User: The target is the ATP synthase epsilon chain from Acinetobacter baumannii.

Target sequence: MATMQCDVVSVKESLYSGAVTMLIAKGAGGELGILPGHAPLVTLLQLGPIRVLLENGTEEIVYVSGGVLEVQPHVVTVLADTAIRADNLDEAAILEARKNAEQLLANQKSDLDSAAALAALAETAAQLETIRKIKNRAQ

Starting minibinder: MDYAEELKRIRKDLQKPNPDLEGLYERLLRVYEVIKDKPEELKDAMKIVIVLLKVLAQMAEEKGDTKSAEKFKKMIKEVEKYKKEHQ

Structure prediction before any mutation:
């Protein structure tokens, strides 16, 4: 099975580096599946899960809070602002953050509070989606 | 300069409508000048600089600004050469 090098990096650290058989991520135009040999591509990433398939058939899932995907035929690079393995996401904290954001929107105390609340809702939704992918995979 | 925070701001500004490509290029070069003398310690930051330059070049080409696109592509080659020579 063909592989490509996958690097997931932030400004301060390398979060993942290894050979993968496929990468699935949310691009600007929708979900992308990248295989070895894919033509060169650069795209901005939406919030959500990045799924990498390993040669042994297992899948690793990482939440990213945005970033850039660069594809070359033998190398794929993800620049992530924040990346957290899905196993390390705290569902209870995420549900509480969503509840707080919903309460801010319901109260509508300011335009700044509304913008922050909408951003928090988008991020918690993407994190919950990422958690669901781990739960479905493990079952 | 907090280059880590500046790189995050540059990436976010690229996602805004009609980003100022020349201004973002100049900001990115200032980050490069700060980090280039420590390539092993900051090799991941160098990867980010290269990727963001590629985004700038692609956006310039999509706008039909070939002069900027060529300038950005030339800088990508220079940064990649510097990184390779100092790994």
């Amino acid at each position: 099975m063909a592989t490509m090098q996958c690097d997931v990096v932030s400004v301060k650290e390398s979060l993942y580096s290894g050979a993968v058989t496929m990468l699935i991520a949310k691009g600007a135009g929708g979900e992308l599946g990248i295989l070895p040999g894919h033509a060169p591509l650069v795209t901005l990433l939406q919030l959500g899960p990045i799924r990498v398939l390993l040669e042994n058939g297992t899948e690793e899932i990482v939440y990213v809070s945005g970033g850039v995907l660069e594809v070359q035929p033998h190398v794929v690079t993800v620049l992530a602002d924040t990346a957290i393995r899905a196993d390390n996401l705290d569902e209870a904290a995420i549900l509480e953050a969503r509840k707080n954001a919903e309460q801010l929107l319901a109260n509508q105390k300011s335009d700044l509070d509304s913008a922050a609340a909408l951003a928090a809702l988008a991020e918690t939704a993407a994190q919950l989606e990422t958690i669901r992918k781990i739960k479905n995979r493990a079952q | 300069m907090d280059y880590a925070e500046e790189l995050k701001r540059i990436r976010k500004d690229l996602q805004k409508p009609n980003p100022d490509l020349e201004g973002l290029y100049e900001r990115l070069l200032r980050v490069y000048e700060v980090i280039k003398d420590k390539p092993e310690e900051l090799k991941d930051a160098m990867k980010i600089v290269i990727v963001l330059l590629k985004v700038l070049a692609q956006m310039a080409e999509e706008k039909g600004d070939t002069k900027s696109a060529e300038k950005f592509k030339k800088m990508i080659k220079e940064v990649e050469k510097y990184k390779k020579e100092h790994q």

Advisor: All structures and binding outcomes here are computed predictions, and none has been measured.

User: What happens in the first trial, with the binder swaps Gln15Met and Asp44Lys?

Advisor: Gln15 rests against target Leu44, while Asp44 grazes target Ser10, Glu13 and Ser14. Predicted binding is essentially unchanged, so the starting design remains the parent sequence. Met15 adds target Gln46, and Lys44 meets target Val11 and hydrogen-bonds to the target's Lys12 backbone, with no evident net benefit.

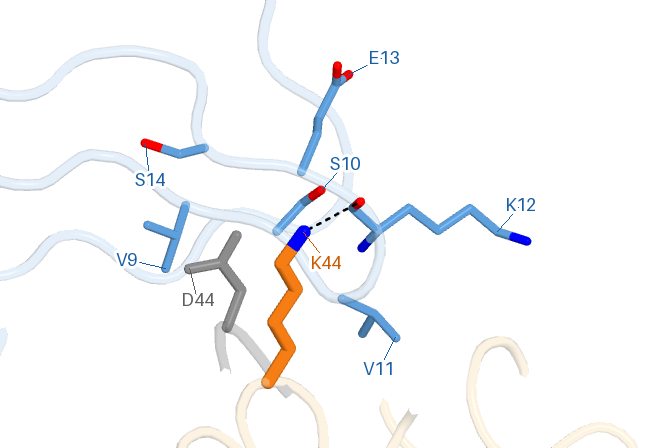
Asp44Lys beside target Val9 through Ser14, with the old side chain gray, the new one orange and target residues blue. Only one of the repeated predictions is pictured each time, with dashes for its possible hydrogen bonds; the discussion ignores those that don't recur across predictions.

User: What about Arg11Met?

Advisor: Arg11, in the binder's first helix, lies against target Gly67 and Val68 and forms a salt bridge with Asp81. The variant scores level with the parent sequence and is set aside. Met11 contacts target Leu79, Ala80 and Asp81, so nonpolar packing may compensate for the lost charge pair.

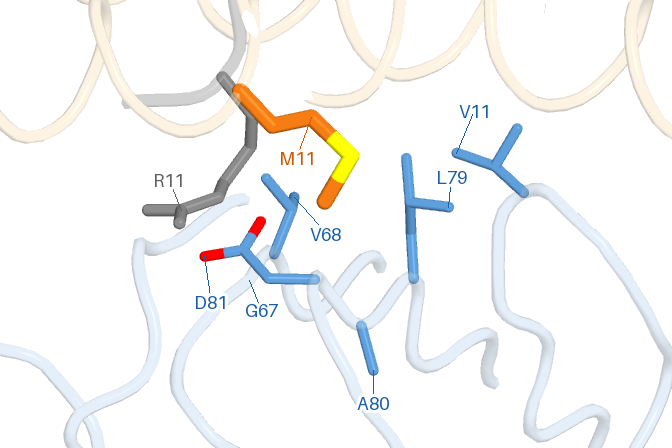
Arg11Met near target Val68, Leu79, Ala80 and Asp81.

User: And Leu14Ile with Lys54His?

Advisor: Leu14 only brushes target Leu44, while Lys54, in the third helix, pairs with target Glu70. Together the swaps are predicted to diminish binding. Ile14 has no lasting target contact, and His54 hydrogen-bonds to Glu70. Losing the salt bridge could be the cost, though neither swap is tested alone.

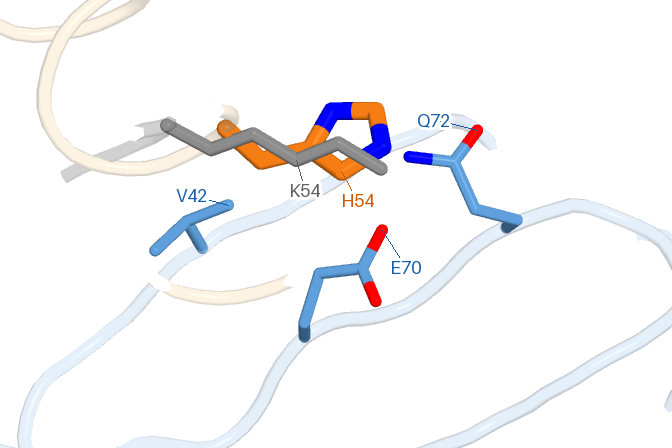
Lys54His with target Val42, Glu70 and Gln72.

User: How does Asp44Leu fare?

Advisor: Asp44, in the third helix, skims target Ser10, Glu13 and Ser14. Predicted binding is improved, and the swap enters the parent sequence. The leucine settles against target Val9, Val11, Lys12 and Glu13. It probably helps by covering nonpolar surface while removing a negative charge near that glutamate.

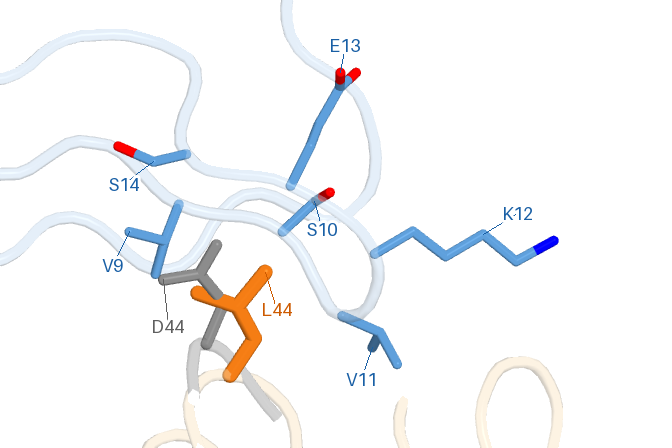
Asp44Leu alongside target Val9 through Ser14.

User: What do Arg11Asn and Leu14Lys do?

Advisor: Arg11 spans target Gly67, Val68 and Asp81, and Leu14 just reaches target Leu44. This pair scores below the parent sequence. Asn11 retains only a hydrogen bond to Asp81, and Lys14 hardly meets the target. Asparagine may be too short to cover this patch, although the lysine could also contribute.

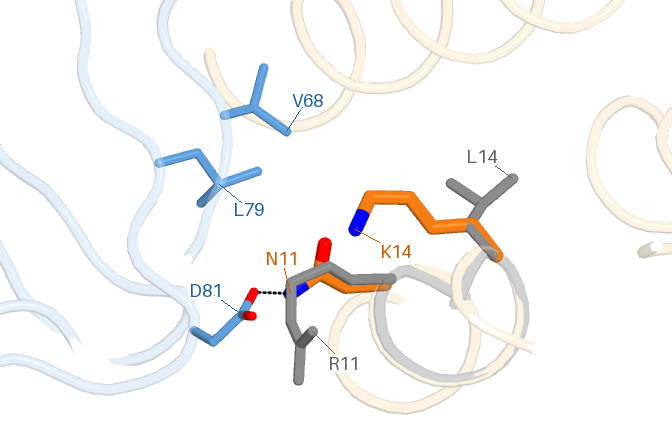
Arg11Asn and Leu14Lys near target Val68, Leu79 and Asp81, with the old binder overlaid on the new pose.

User: How about Arg11Tyr with Val51Met?

Advisor: Arg11 has its salt bridge to target Asp81, and Val51 touches strand residues Val68, Glu70 and Leu79 of the target. The combination is predicted to boost binding, and both swaps carry forward. Tyr11 hydrogen-bonds to the target backbone at Gly66 and Gly67 and reaches Leu79, while Met51 extends to target Thr77. Fuller coverage of the strands is a plausible reason, but this trial cannot divide the credit.

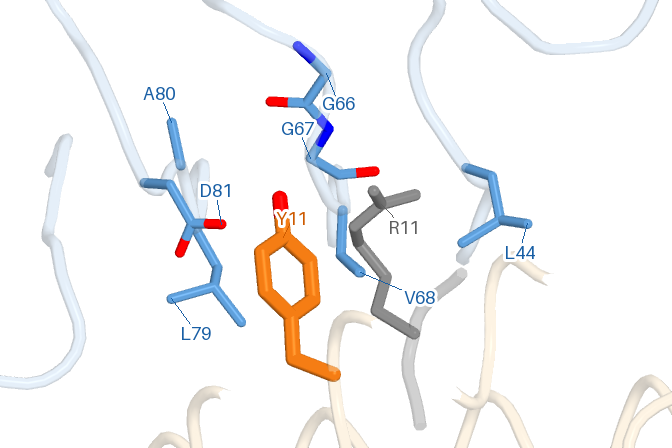
Arg11Tyr among target Gly66, Gly67, Val68, Leu79 and Asp81.

User: What comes of Leu44Phe, Lys47Tyr and Ile48Tyr in the binder?

Advisor: Binder Leu44 touches target Val9, Lys12 and Glu13, Lys47 bonds with target Asp7 and Thr77, and Ile48 contacts target Val11 and Leu79. Predicted binding is reduced. The new rings all reach the target, but the Asp7 salt bridge disappears. That loss, or the combined bulk, may be responsible.

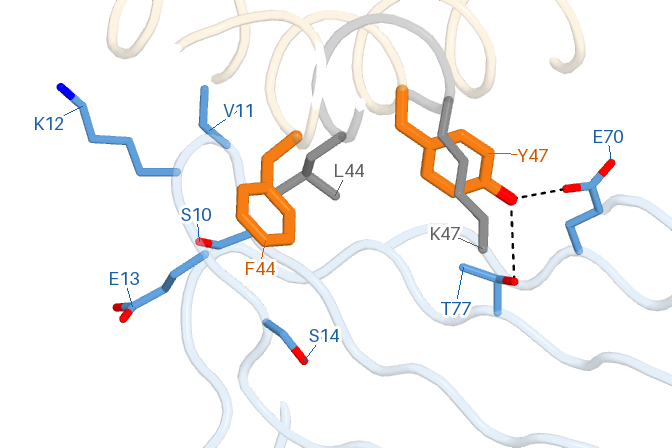
Leu44Phe and Lys47Tyr with target Ser10 through Ser14, Glu70 and Thr77.

User: And Tyr11Leu, Lys54Leu and Gln58Ile?

Advisor: Tyr11 bonds to the target backbone at Gly66 and Gly67, Gln58 does so at Val42, and Lys54 pairs with target Glu70. The trial scores below the parent sequence. The replacements still touch the target, but their hydrocarbon side chains cannot make those polar bonds, some of which probably matter.

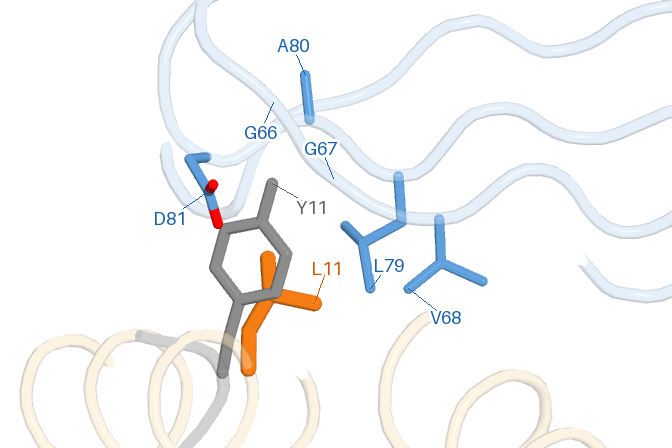
Tyr11Leu near target Gly66, Gly67, Leu79 and Asp81.

User: What if the binder takes Lys12Tyr, Ile48Glu and Gln58Ala?

Advisor: Binder Lys12 forms a salt bridge with target Asp81, Ile48 sits against target Val11 and Leu79, and Gln58 bonds to target Val42. Predicted binding is greatly reduced. Tyr12 loses steady contact, Ala58 loses the hydrogen bond, and Glu48 puts a charge against nonpolar side chains. Any of these could contribute.

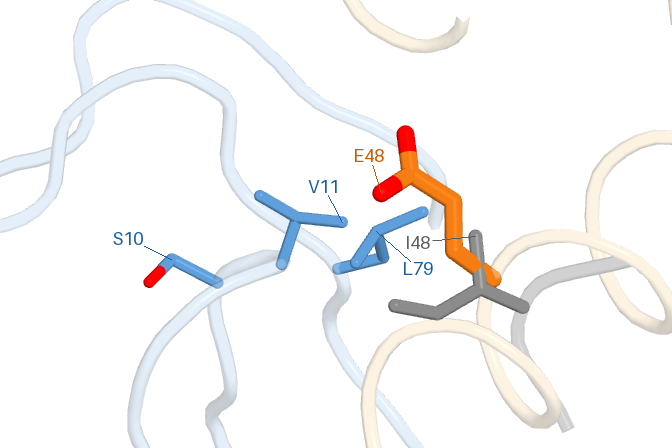
Ile48Glu with target Ser10, Val11 and Leu79.

User: What does Gln58Val do alone?

Advisor: Gln58 leans on target Val42 and hydrogen-bonds to its backbone. The variant scores far below the parent sequence. Valine keeps the contact without the bond, and binder Tyr11 also loses its bonds to the target backbone. This suggests that glutamine's long, polar side chain helps seat the binder as a whole.

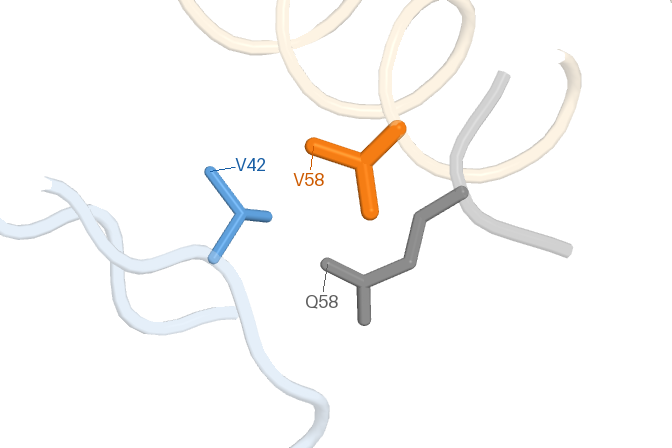
Gln58Val beside target Val42.

User: What about reversing an earlier swap with Met51Val?

Advisor: Met51 covers target Val68, Glu70, Thr77 and Leu79. The reversal is predicted to diminish binding, so methionine stays. Valine touches only Val68, apparently lacking the reach to span the strands. This implies that Met51 contributes to the gain seen when it arrives with Tyr11.

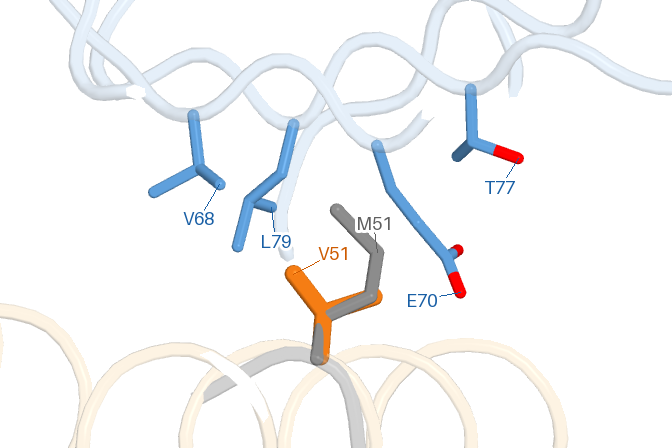
Met51Val facing target Val68, Glu70, Thr77 and Leu79.

User: And Lys47Tyr by itself?

Advisor: Lys47 makes a salt bridge to target Asp7 and a hydrogen bond to Thr77. With tyrosine there, predicted binding is reduced. Tyr47 hydrogen-bonds to target Glu70 and Thr77, but neutral bonds seem a poor substitute for the charge pair. Binder Tyr11 also shifts its bonds from the target glycines to Asp81.

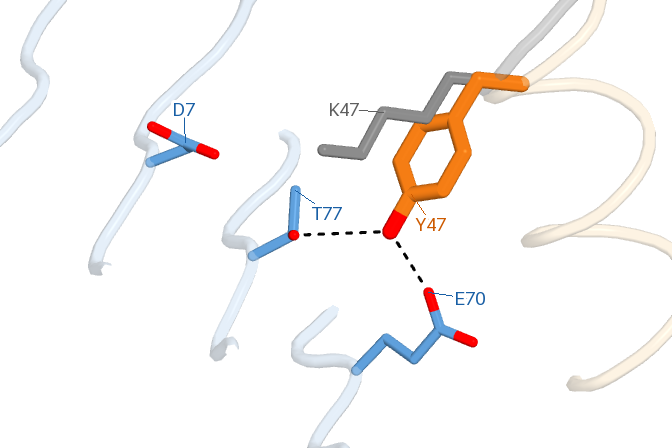
Lys47Tyr with target Asp7, Glu70 and Thr77.

User: How does Tyr11Met turn out?

Advisor: Tyr11 bonds to the backbone of target Gly66 and Gly67 and touches Val68, Leu79 and Asp81. Methionine scores above it and joins the parent sequence. Met11 lies on target Leu79, Ala80 and Asp81, while binder Gln15 now bonds to the Gly67 backbone and touches target Leu44. Removing the ring may make room for Gln15. Since methionine only matches arginine in the starting design, its advantage may depend on its neighbors and on what it replaces.

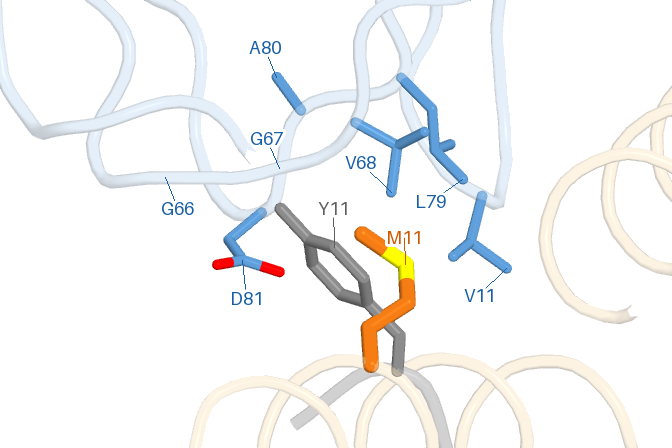
Tyr11Met among target Gly67, Leu79, Ala80 and Asp81.

User: What is the effect of Met51Ser?

Advisor: Met51 stretches over target Val68, Glu70, Thr77 and Leu79. The swap is predicted to diminish binding. Serine contacts only Leu79 and is probably too small and polar to cover this surface.

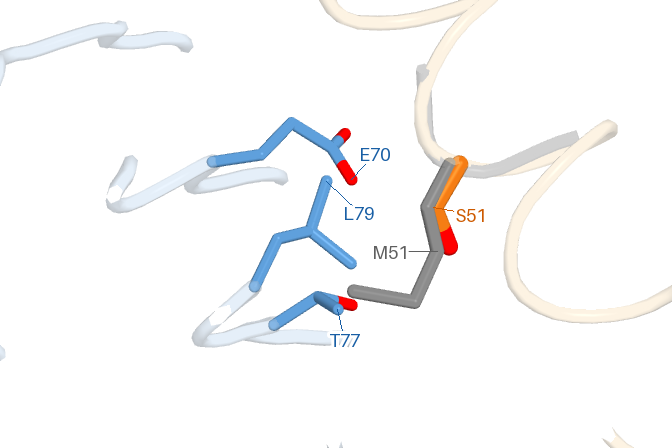
Met51Ser near target Glu70, Thr77 and Leu79, with the old binder overlaid on the new pose.

User: And Ile48Met?

Advisor: Ile48 nestles against target Val11 and Leu79. The variant scores below the parent sequence. Methionine touches the same residues, so its contacts do not explain the result. Isoleucine's stiffer, branched shape may simply fit better.

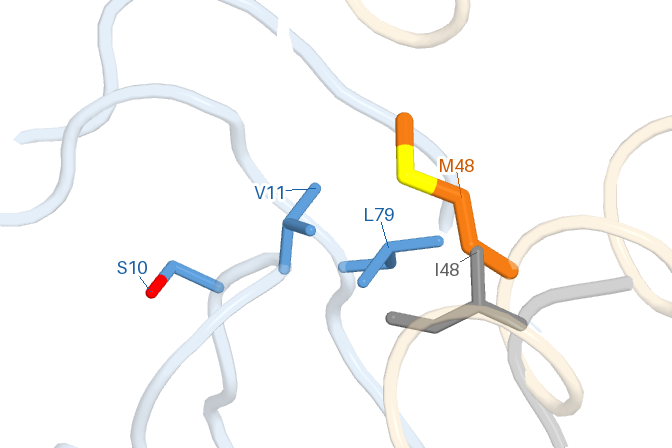
Ile48Met beside target Ser10, Val11 and Leu79.

User: What about Lys54Arg?

Advisor: Lys54 forms a salt bridge with target Glu70. Predicted binding is reduced by the swap. Arginine keeps the bridge and adds packing against Glu70, so the contacts offer no clear reason. Positive charge alone appears insufficient here.

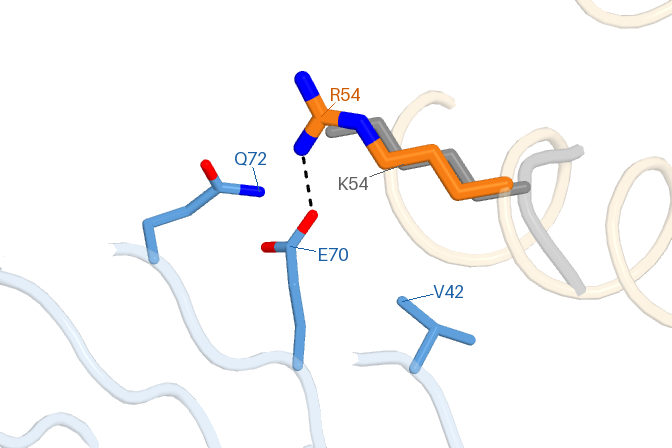
Lys54Arg near target Val42, Glu70 and Gln72.

User: How does Met51Asn do?

Advisor: Met51 rests on target Val68, Glu70, Thr77 and Leu79. Asparagine is predicted to diminish binding sharply. It hydrogen-bonds to Glu70 and still touches Leu79, but gives up Val68 and Thr77. Burying a polar amide on this partly nonpolar patch probably costs more than the bond returns.

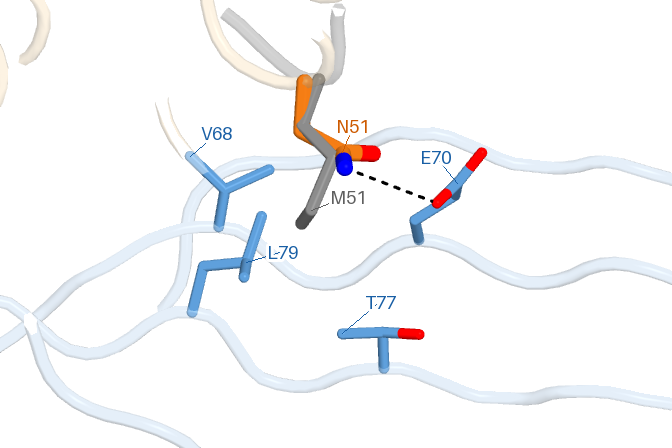
Met51Asn with target Val68, Glu70, Thr77 and Leu79.

User: What does Met51Val do now that the binder has Met11?

Advisor: Met51 again starts against target Val68, Glu70, Thr77 and Leu79. Valine scores below it in this setting too. It retains Val68, Glu70 and Leu79 but misses Thr77, which again suggests that reach matters.

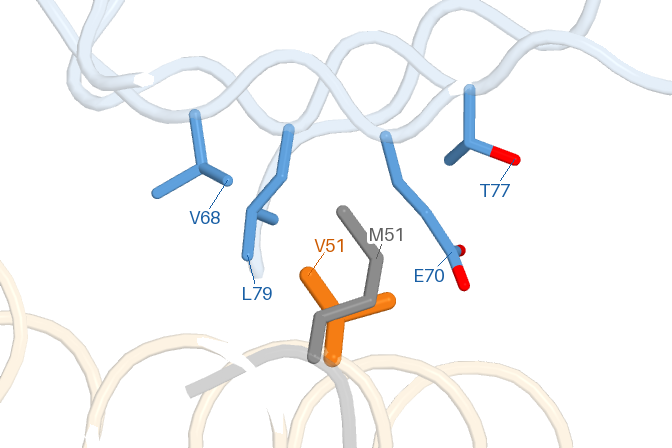
Met51Val opposite target Val68, Glu70, Thr77 and Leu79.

User: And the binder swaps Lys8Gln, Asp13Glu and Met51Ile?

Advisor: Lys8 touches target Val11 and sits near the like charge of target Lys12. Asp13 has no consistent target contact, and Met51 covers its usual patch. Predicted binding is slightly improved, and all three swaps are kept. Gln8 holds Val11 without the repulsion, binder Glu13 stays off the interface, and Ile51 contacts target Val68, Glu70 and Thr77. Charge relief or isoleucine's fit could be the reason, but neither is isolated.

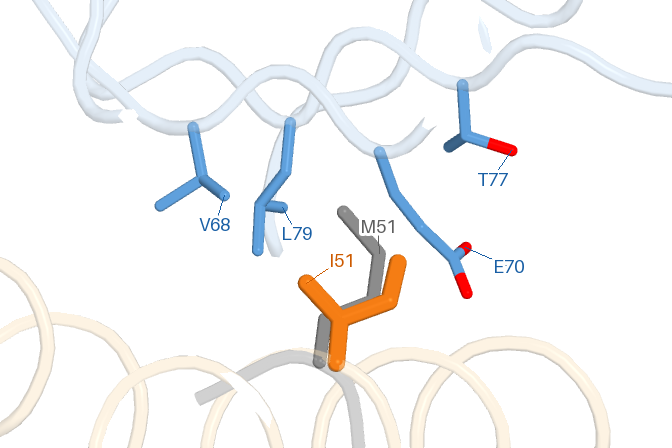
Met51Ile against target Val68, Glu70, Thr77 and Leu79.

User: Which design is best overall?

Advisor: That last one, which scores far above the start and has a confidently predicted interface. It carries Lys8Gln, Arg11Met, Asp13Glu, Asp44Leu and Val51Ile.

Final sequence: MDYAEELQRIMKELQKPNPDLEGLYERLLRVYEVIKDKPEELKLAMKIVIILLKVLAQMAEEKGDTKSAEKFKKMIKEVEKYKKEHQ

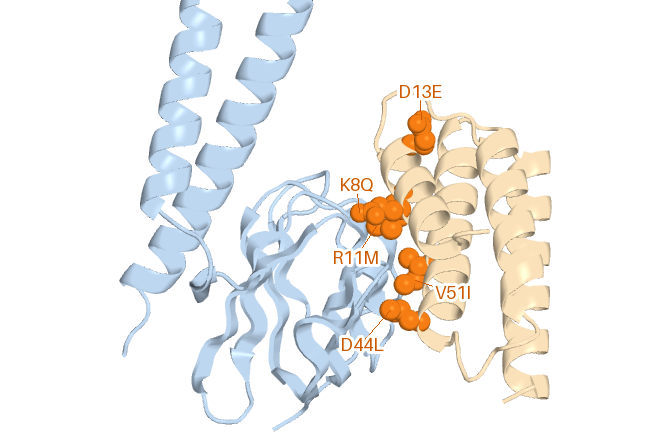
The final complex, with the target pale blue, the binder pale orange and side chains that differ from the start as orange spheres.

User: What does this target want from a binder?

Advisor: The predictions favor nonpolar side chains from the first and third helices laid across the target's strands and Val11 loop. That means methionine at binder position 11 against target Leu79 and Asp81, leucine at 44 against target Val9 and Glu13, and isoleucine at 48 against target Val11 and Leu79. At 51 they favor methionine or isoleucine, which reach from target Val68 to Thr77.

Around that center, they favor particular polar partners: binder Lys47 for target Asp7, Lys54 for target Glu70, and Gln58 for the target's Val42 backbone. In the final model, binder Gln15 also bonds to target Gly67 and Asp81.

They disfavor short or polar residues at binder position 51, especially asparagine, and the loss of the hydrogen bond at 58 or the salt bridge at 47. Even the conservative swaps Ile48Met and Lys54Arg reduce predicted binding, so shape appears to matter alongside charge and polarity.